Nanobody variants against a Sphingomonadales SAM-dependent methyltransferase

The target is a SAM-dependent methyltransferase from Sphingomonadales, possibly a single domain of it: MHYPYIAPAGIVWMAPATSGWGTLVQGAQDRAEKDRRWPAMLRKLKGLRKRGRRAIRIVDADCGAGELLMHAVRRAREMGFVAIEGRGIDADPHLIASARRAAARHGDPAIGLVFEQDDMDKVLREEAEYPADLLLCPASDTDARELKALARTAADTVLWDRKSKPERGS

The starting binder is a nanobody, numbered sequentially rather than by an antibody scheme: EVQLLESGGGEVQPGGSLRLSCAASGITIGRYVMHWYRQAPGKQREWVSTILYSGNTNYAESVKGRFTISRDNAKNTLYLQMSSLRAEDTAVYYCAREGFGRRGPVVWGQGTLVTVKP

All structures and binding outcomes here are predictions from modelled complexes, not measurements.

Step 1 mutates Y to R at position 53, in the binder's CDR2, and the variant is likely to bind the target far more avidly than the starting design. The start cannot be placed reliably on the target. With arginine a defined complex appears, in which binder R53 lies against target E85 and forms both a salt bridge and a backbone hydrogen bond with it. Pairing with this acidic strand residue seems to outweigh the like charge of target R57 nearby. The variant becomes the running best.

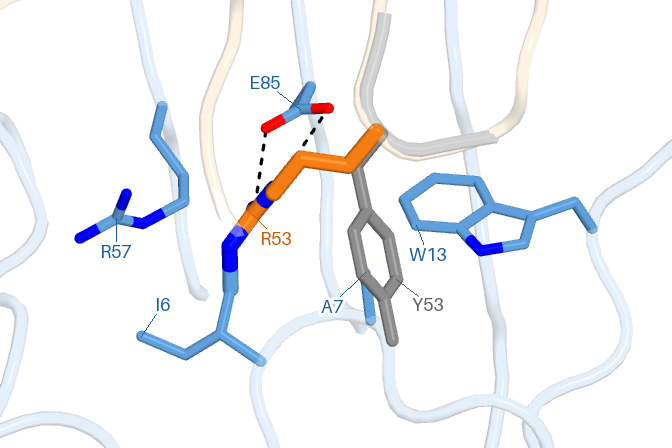
Y to R at position 53, with the old binder laid onto the new pose, the old side chain gray, the new one orange, and target I6, A7, W13, R57 and E85 blue. Dashes in these pictures mark polar contacts in a single prediction; a bond that most other predictions lack is treated as absent in the text.

Step 2 mutates E to R at position 98, in CDR3. Next to the running best, this variant is predicted to bind far worse. Binder E98 forms a salt bridge with the target's own R53 and rests on target A55. Reversing the charge leaves no dependable model of the complex, plausibly because an attraction turns into repulsion between two arginines. E98 stays.

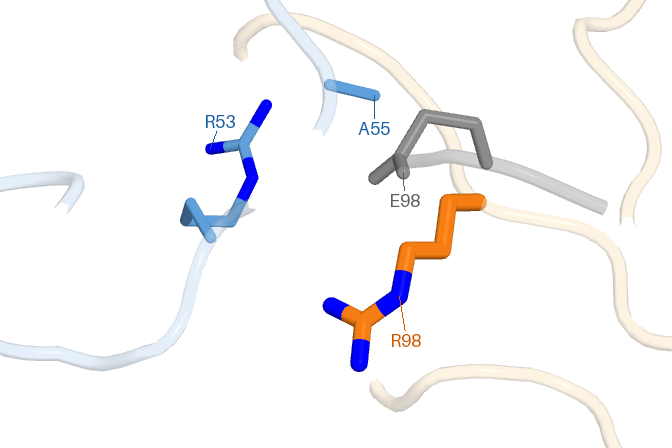
E to R at position 98, with target R53 and A55.

Step 3 mutates T to I at position 50, in CDR2, and the computed effect on binding, judged against the running best, is a large reduction. Binder T50 only grazes target V82 and A83, yet with isoleucine the binder no longer docks convincingly. So light a contact does not explain the loss, though the site may lack room for a larger side chain or need the hydroxyl. T50 is retained.

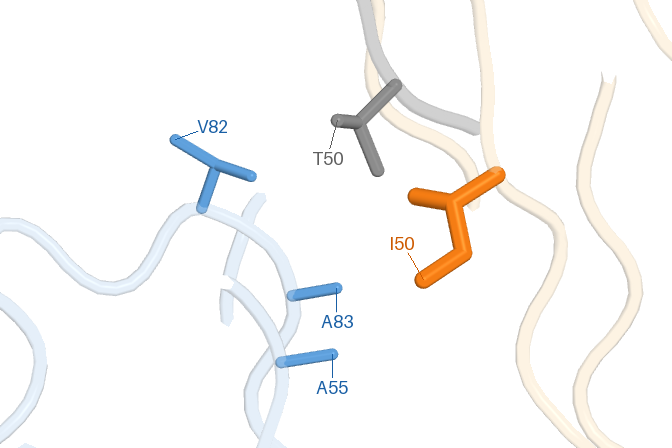
T to I at position 50, with target A55, V82 and A83.

Step 4 mutates V to F at position 33, in CDR1, which is expected to leave the binder holding the target far more tightly. Valine reaches only target E85, whereas phenylalanine spreads across two target strands, covering A55, I56 and R57 on one and A83, I84 and E85 on the other. The small alanines probably leave a shallow surface that a flat, nonpolar ring covers well. Binder framework residues Y37 and W47 give up their packing on target R54, apparently an affordable loss. F33 joins R53 in the running best.

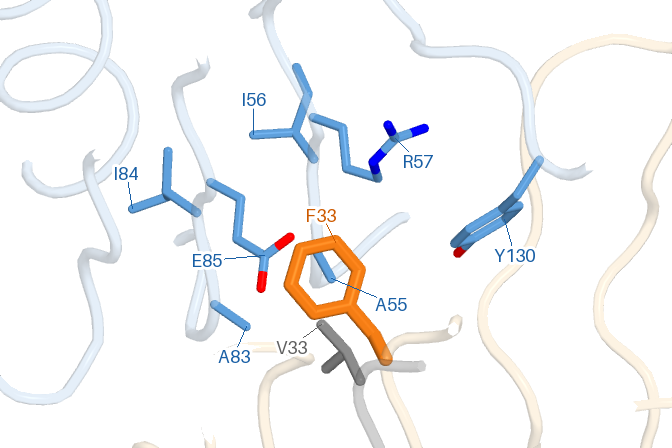
V to F at position 33, with target A55, I56, R57, A83, I84, E85 and Y130.

Step 5 mutates R to G at position 103, in CDR3. Assessed for binding to the target, the modelled variant is about as strong as the running best. Binder R103 leans on target P131 and hydrogen bonds to the backbone of target T153, while glycine keeps no lasting contact. Elsewhere, binder L52 meets target E85, binder N58 meets target A110, and binder E98 bonds to the backbone of target R54. Either these gains compensate or the arginine contributes little. The mutation is not carried forward.

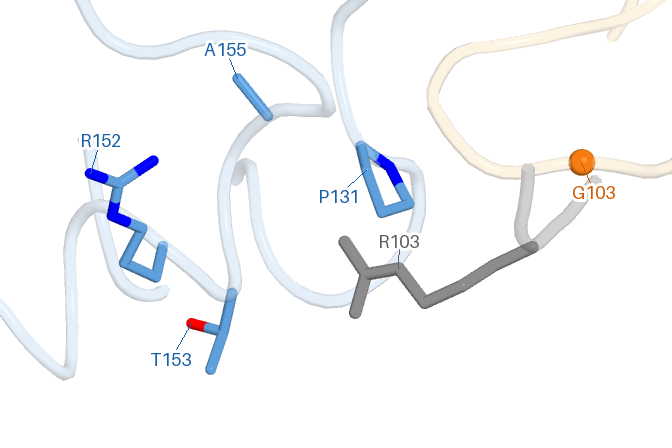
R to G at position 103, with target P131, R152, T153 and A155.

Step 6 mutates N to V at position 56, in CDR2, and the variant is predicted to bind far less avidly than the running best. Binder N56 hydrogen bonds to the backbone of target I111. Valine has no polar side-chain group to do this and falls out of steady contact. Binder R103 also loses its bond to target T153, and new contacts from binder N58 and E98 do not make up the difference. The asparagine's bond therefore looks important, and N56 stays.

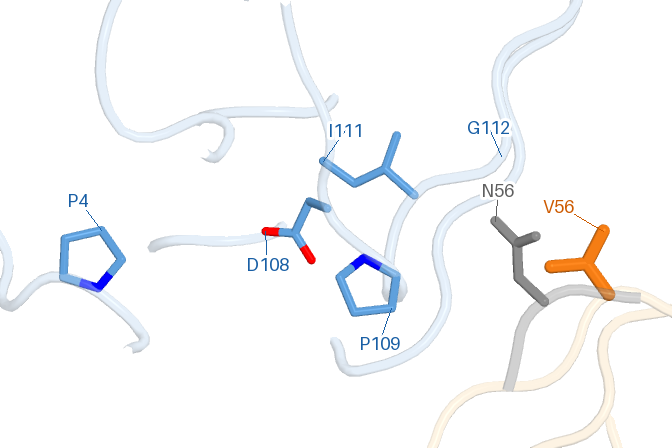
N to V at position 56, with target P4, D108, P109, I111 and G112.

Step 7 mutates T to M at position 57, in CDR2. Next to the running best, the variant binds about equally well in the model. Both side chains merely brush target P109, so the longer methionine finds nothing more to cover. Binder N58 picks up target A110, while binder R103 lets go of the backbone of target T153. The position appears peripheral, and the running best keeps T57.

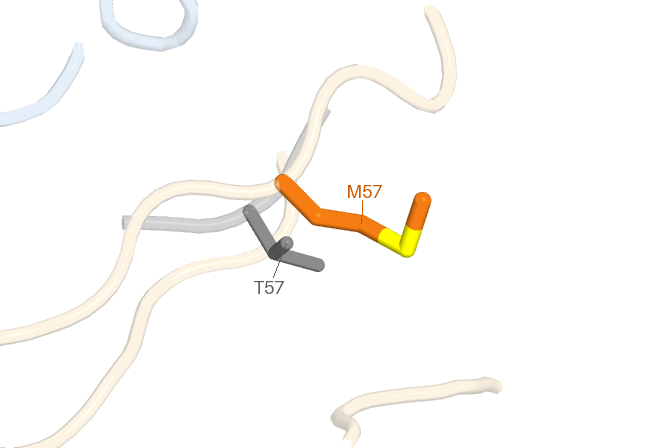
T to M at position 57, with no target residue close enough to be drawn.

Step 8 mutates H to V at position 35, in CDR1, and the predicted effect on binding is a large reduction from the running best. Binder H35 makes only glancing contact with target A55, and valine makes none that persists. The wider changes may matter more: binder E98 loses its packing against target R53 and its bond to the backbone of target A55, although binder R53 gains a salt bridge with target E127. Histidine may thus act indirectly, by holding E98 in position. H35 is kept.

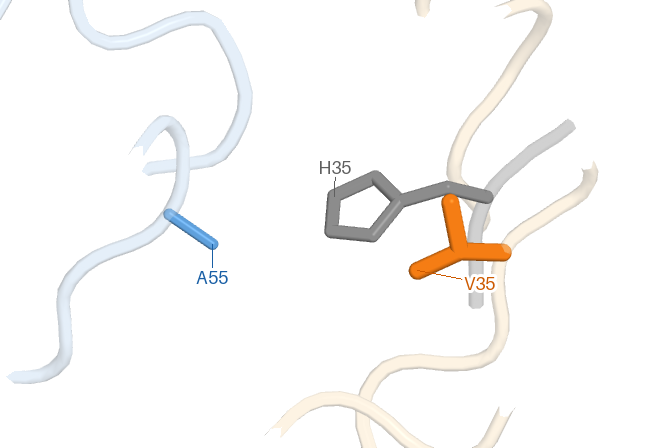
H to V at position 35, with target A55.

Step 9 mutates R to D at position 53, which is expected to leave the binder attached far less tightly. The arginine packs against target R57 and E85 and pairs with the charge of E85. With aspartate, no reliable binding arrangement emerges. An acid might seem suited to target R57, but the result suggests that E85 is the charge this position must complement. Binder R53 remains.

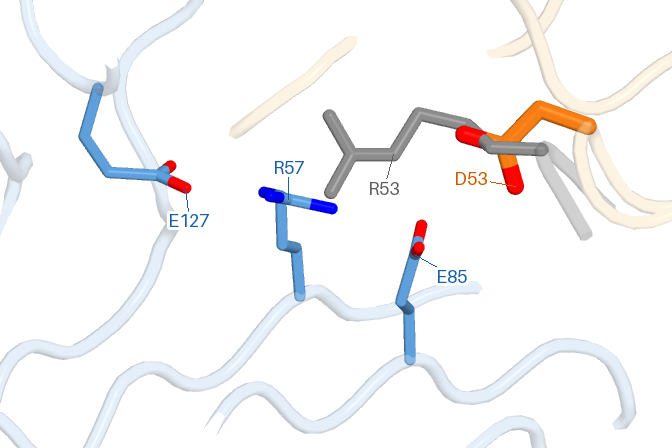
R to D at position 53, with target R57, E85 and E127.

Step 10 mutates N to Y at position 58, in CDR2. In modelled binding to the target, the variant is far weaker than the running best. Binder N58 hydrogen bonds to the backbone of target V82. Tyrosine instead lies across target V82, A83, P109 and A110 and bonds to the backbones of P109 and A110. Meanwhile, binder N56 loses its bond to target I111, binder E98 loses its bond to target A55, and binder F33 leaves target A83. The bulky ring seems to win its own contacts by displacing more valuable ones, so N58 stays.

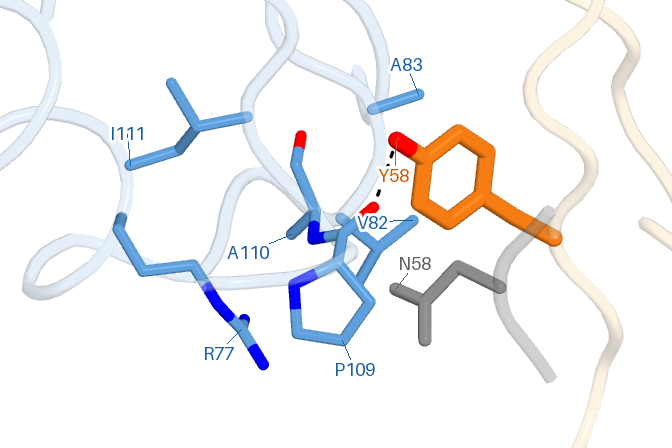
N to Y at position 58, with target R77, V82, A83, P109, A110 and I111.

Step 11 mutates R to N at position 53, and the variant is predicted to bind less avidly than the running best. Asparagine preserves the packing and backbone bond with target E85, but an ordinary hydrogen bond replaces the salt bridge, and packing on target R57 disappears. A neutral polar residue supports the complex where aspartate does not, yet it apparently cannot match arginine's charge and reach. The running best is unchanged.

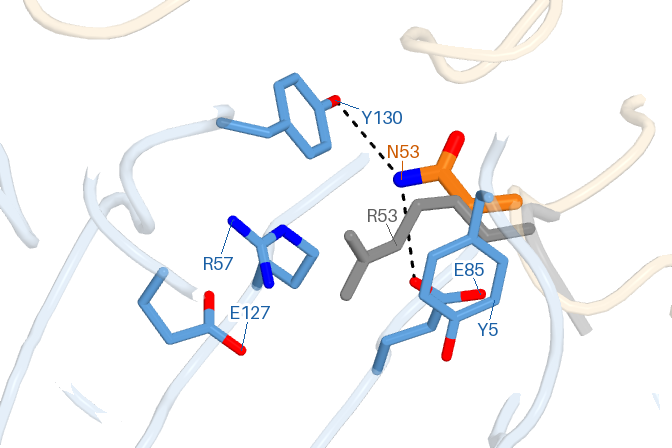
R to N at position 53, with target Y5, R57, E85, E127 and Y130.

Step 12 mutates R to F at position 53. Next to the running best, this variant is computed to bind worse. Phenylalanine still lies against target R57 and E85 and keeps the backbone bond to E85, and binder L52 and S54 add contacts with that same glutamate. Since the packing survives while the salt bridge does not, positive charge is the likeliest source of arginine's advantage. The binder keeps R53.

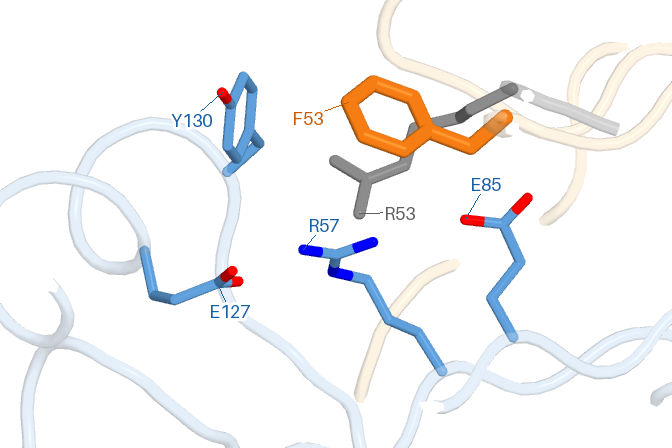
R to F at position 53, with target R57, E85, E127 and Y130.

Step 13 mutates P to G at position 105, in CDR3, and the predicted effect on binding, judged against the running best, is an improvement. Proline has no persistent target contact and glycine only skims target R53, so direct contact explains little. Binder N58 gains packing on target P109 and A110, and binder E98 gains a bond to the backbone of target R54, while binder F33 loses target R57 and binder R103 loses target T153. Replacing rigid proline with flexible glycine may let CDR3 settle more comfortably. G105 is carried forward.

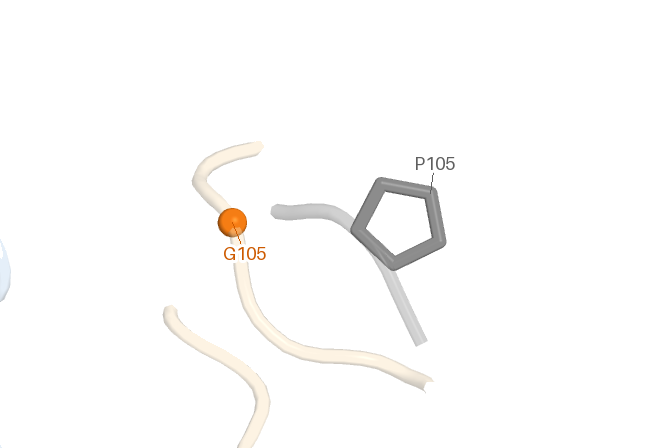
P to G at position 105, with no target residue near enough to be drawn.

Step 14 mutates F to G at position 33, which in the model leaves the binder gripping the target far less tightly. The ring's packing on target A55, I56, A83 and E85 gives way to a backbone hydrogen bond with E85. Binder R31 also loses target Y130, binder R53 stops packing on target E85, and binder S54 loses its backbone bond there. Despite some new contacts elsewhere, removing the ring appears to strip the center of the interface and unsettle its surroundings. F33 stays.

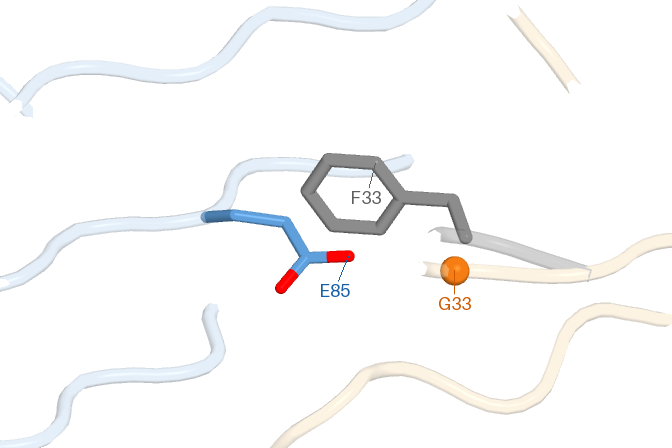
F to G at position 33, with the old binder laid onto the new pose and target E85 shown.

Step 15 mutates F to Y at position 100, in CDR3. Assessed for binding to the target, the variant is predicted to be about as strong as the running best. Either ring rests against target R57, Y130 and P131, and nothing shifts elsewhere. The added hydroxyl makes no new bond to the target, which suggests that the ring does the work. F100 is retained.

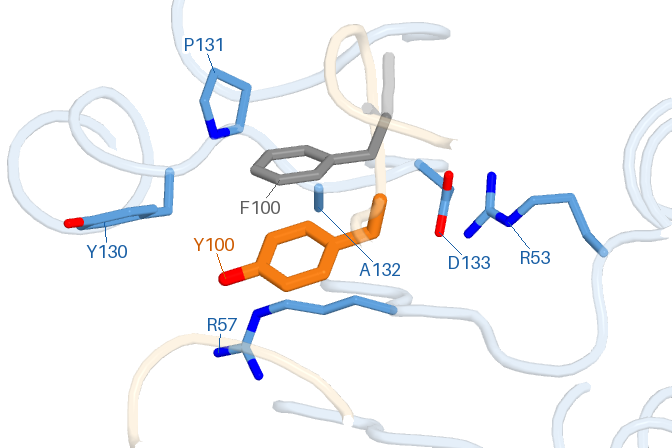
F to Y at position 100, with target R53, R57, Y130, P131, A132 and D133.

Step 16 mutates F to Y at position 33, and the variant is expected to bind less avidly than the running best. Tyrosine still covers target A55, A83 and E85 and adds a hydrogen bond to E85, but it loses target I56. Binder R53 and S54 both lose their backbone bonds to target E85. Accommodating the hydroxyl probably disturbs the way CDR2 meets this glutamate, so the new bond is a poor trade. The running best keeps F33.

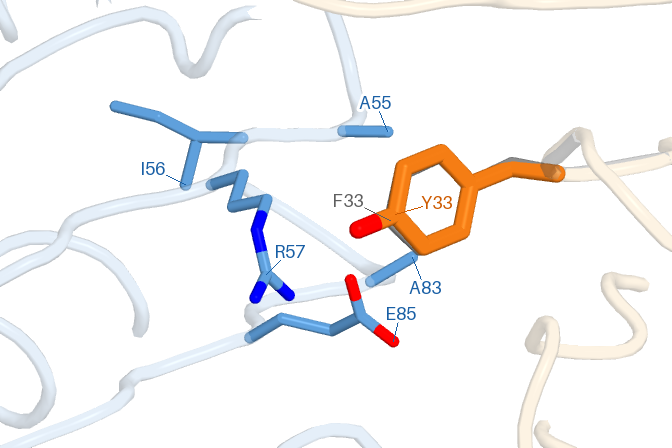
F to Y at position 33, with the old binder laid onto the new pose and target A55, I56, R57, A83 and E85 shown.

Step 17 mutates Y to F at position 32, in CDR1. Next to the running best, the modelled variant binds about equally well. Both rings sit against target Y130 and the other contacts are unchanged, so the hydroxyl seems dispensable here. Y32 stays.

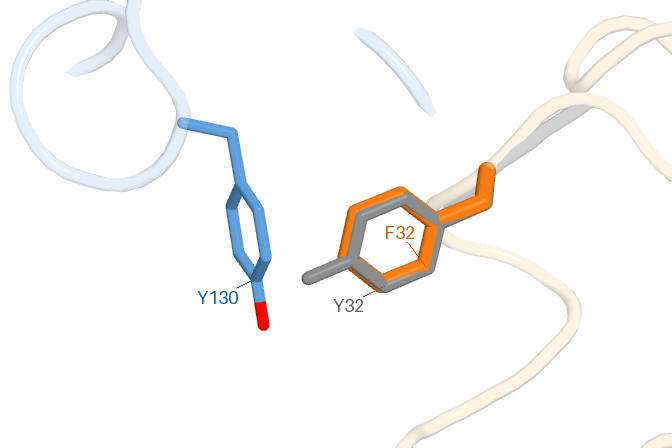
Y to F at position 32, with the old binder laid onto the new pose and target Y130 shown.

Step 18 mutates N to V at position 58, and the computed effect on binding is a reduction from the running best. Binder N58 now packs against target P109 and A110 as well as bonding to the backbone of target V82, and valine retains only the A110 contact. New hydrogen bonds from binder Y37 to target R54 and from binder N56 to target P109 do not compensate. Together with the tyrosine result, this points to a need for a compact polar side chain that can bond to V82. The mutation is set aside.

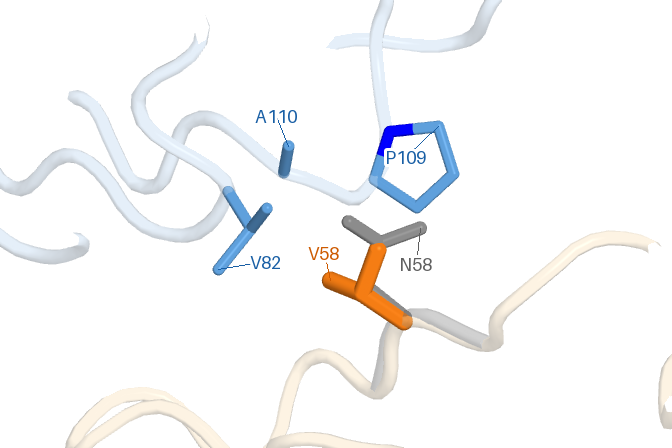
N to V at position 58, with the old binder laid onto the new pose and target V82, P109 and A110 shown.

The best design overall combines Y to R at position 53, V to F at position 33 and P to G at position 105. Its interface is modelled with confidence, and it is predicted to bind far better than the start.

Its sequence is: EVQLLESGGGEVQPGGSLRLSCAASGITIGRYFMHWYRQAPGKQREWVSTILRSGNTNYAESVKGRFTISRDNAKNTLYLQMSSLRAEDTAVYYCAREGFGRRGGVVWGQGTLVTVKP

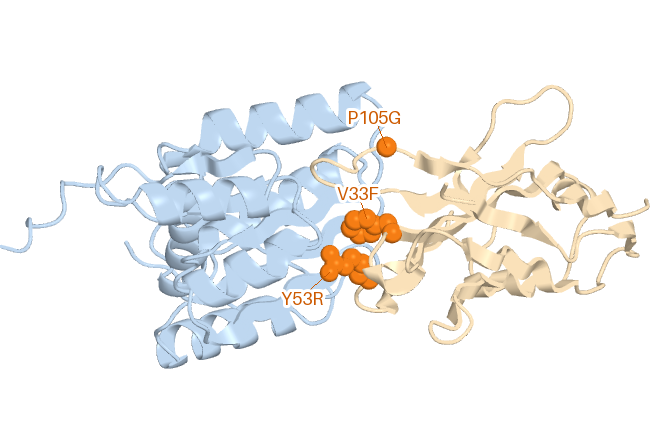
The whole final complex, with the target pale blue, the binder pale orange and the side chains that differ from the start as orange spheres.

The predictions favor a binder centered on the target strands that carry A55, A83 and E85. Phenylalanine at binder position 33 covers this surface better than valine, glycine or tyrosine. Two charge pairs accompany it, binder R53 with target E85 and binder E98 with target R53. Asparagines at binder positions 56 and 58 suit the backbone of target I111 and V82, respectively. Aromatic rings at binder positions 32 and 100 meet target Y130, and either phenylalanine or tyrosine serves there. Binder T50, H35 and G105 are favored over the alternatives tried despite scant contact, whereas positions 57 and 103 tolerate the mutations made.

The predictions argue against reversing either salt bridge, neutralizing binder position 53, putting hydrophobic or bulky residues in place of the two asparagines, and shrinking or hydroxylating the ring at position 33. They also disfavor gaining contacts at one side chain when the price is the backbone hydrogen bonds that its neighbors make with the target.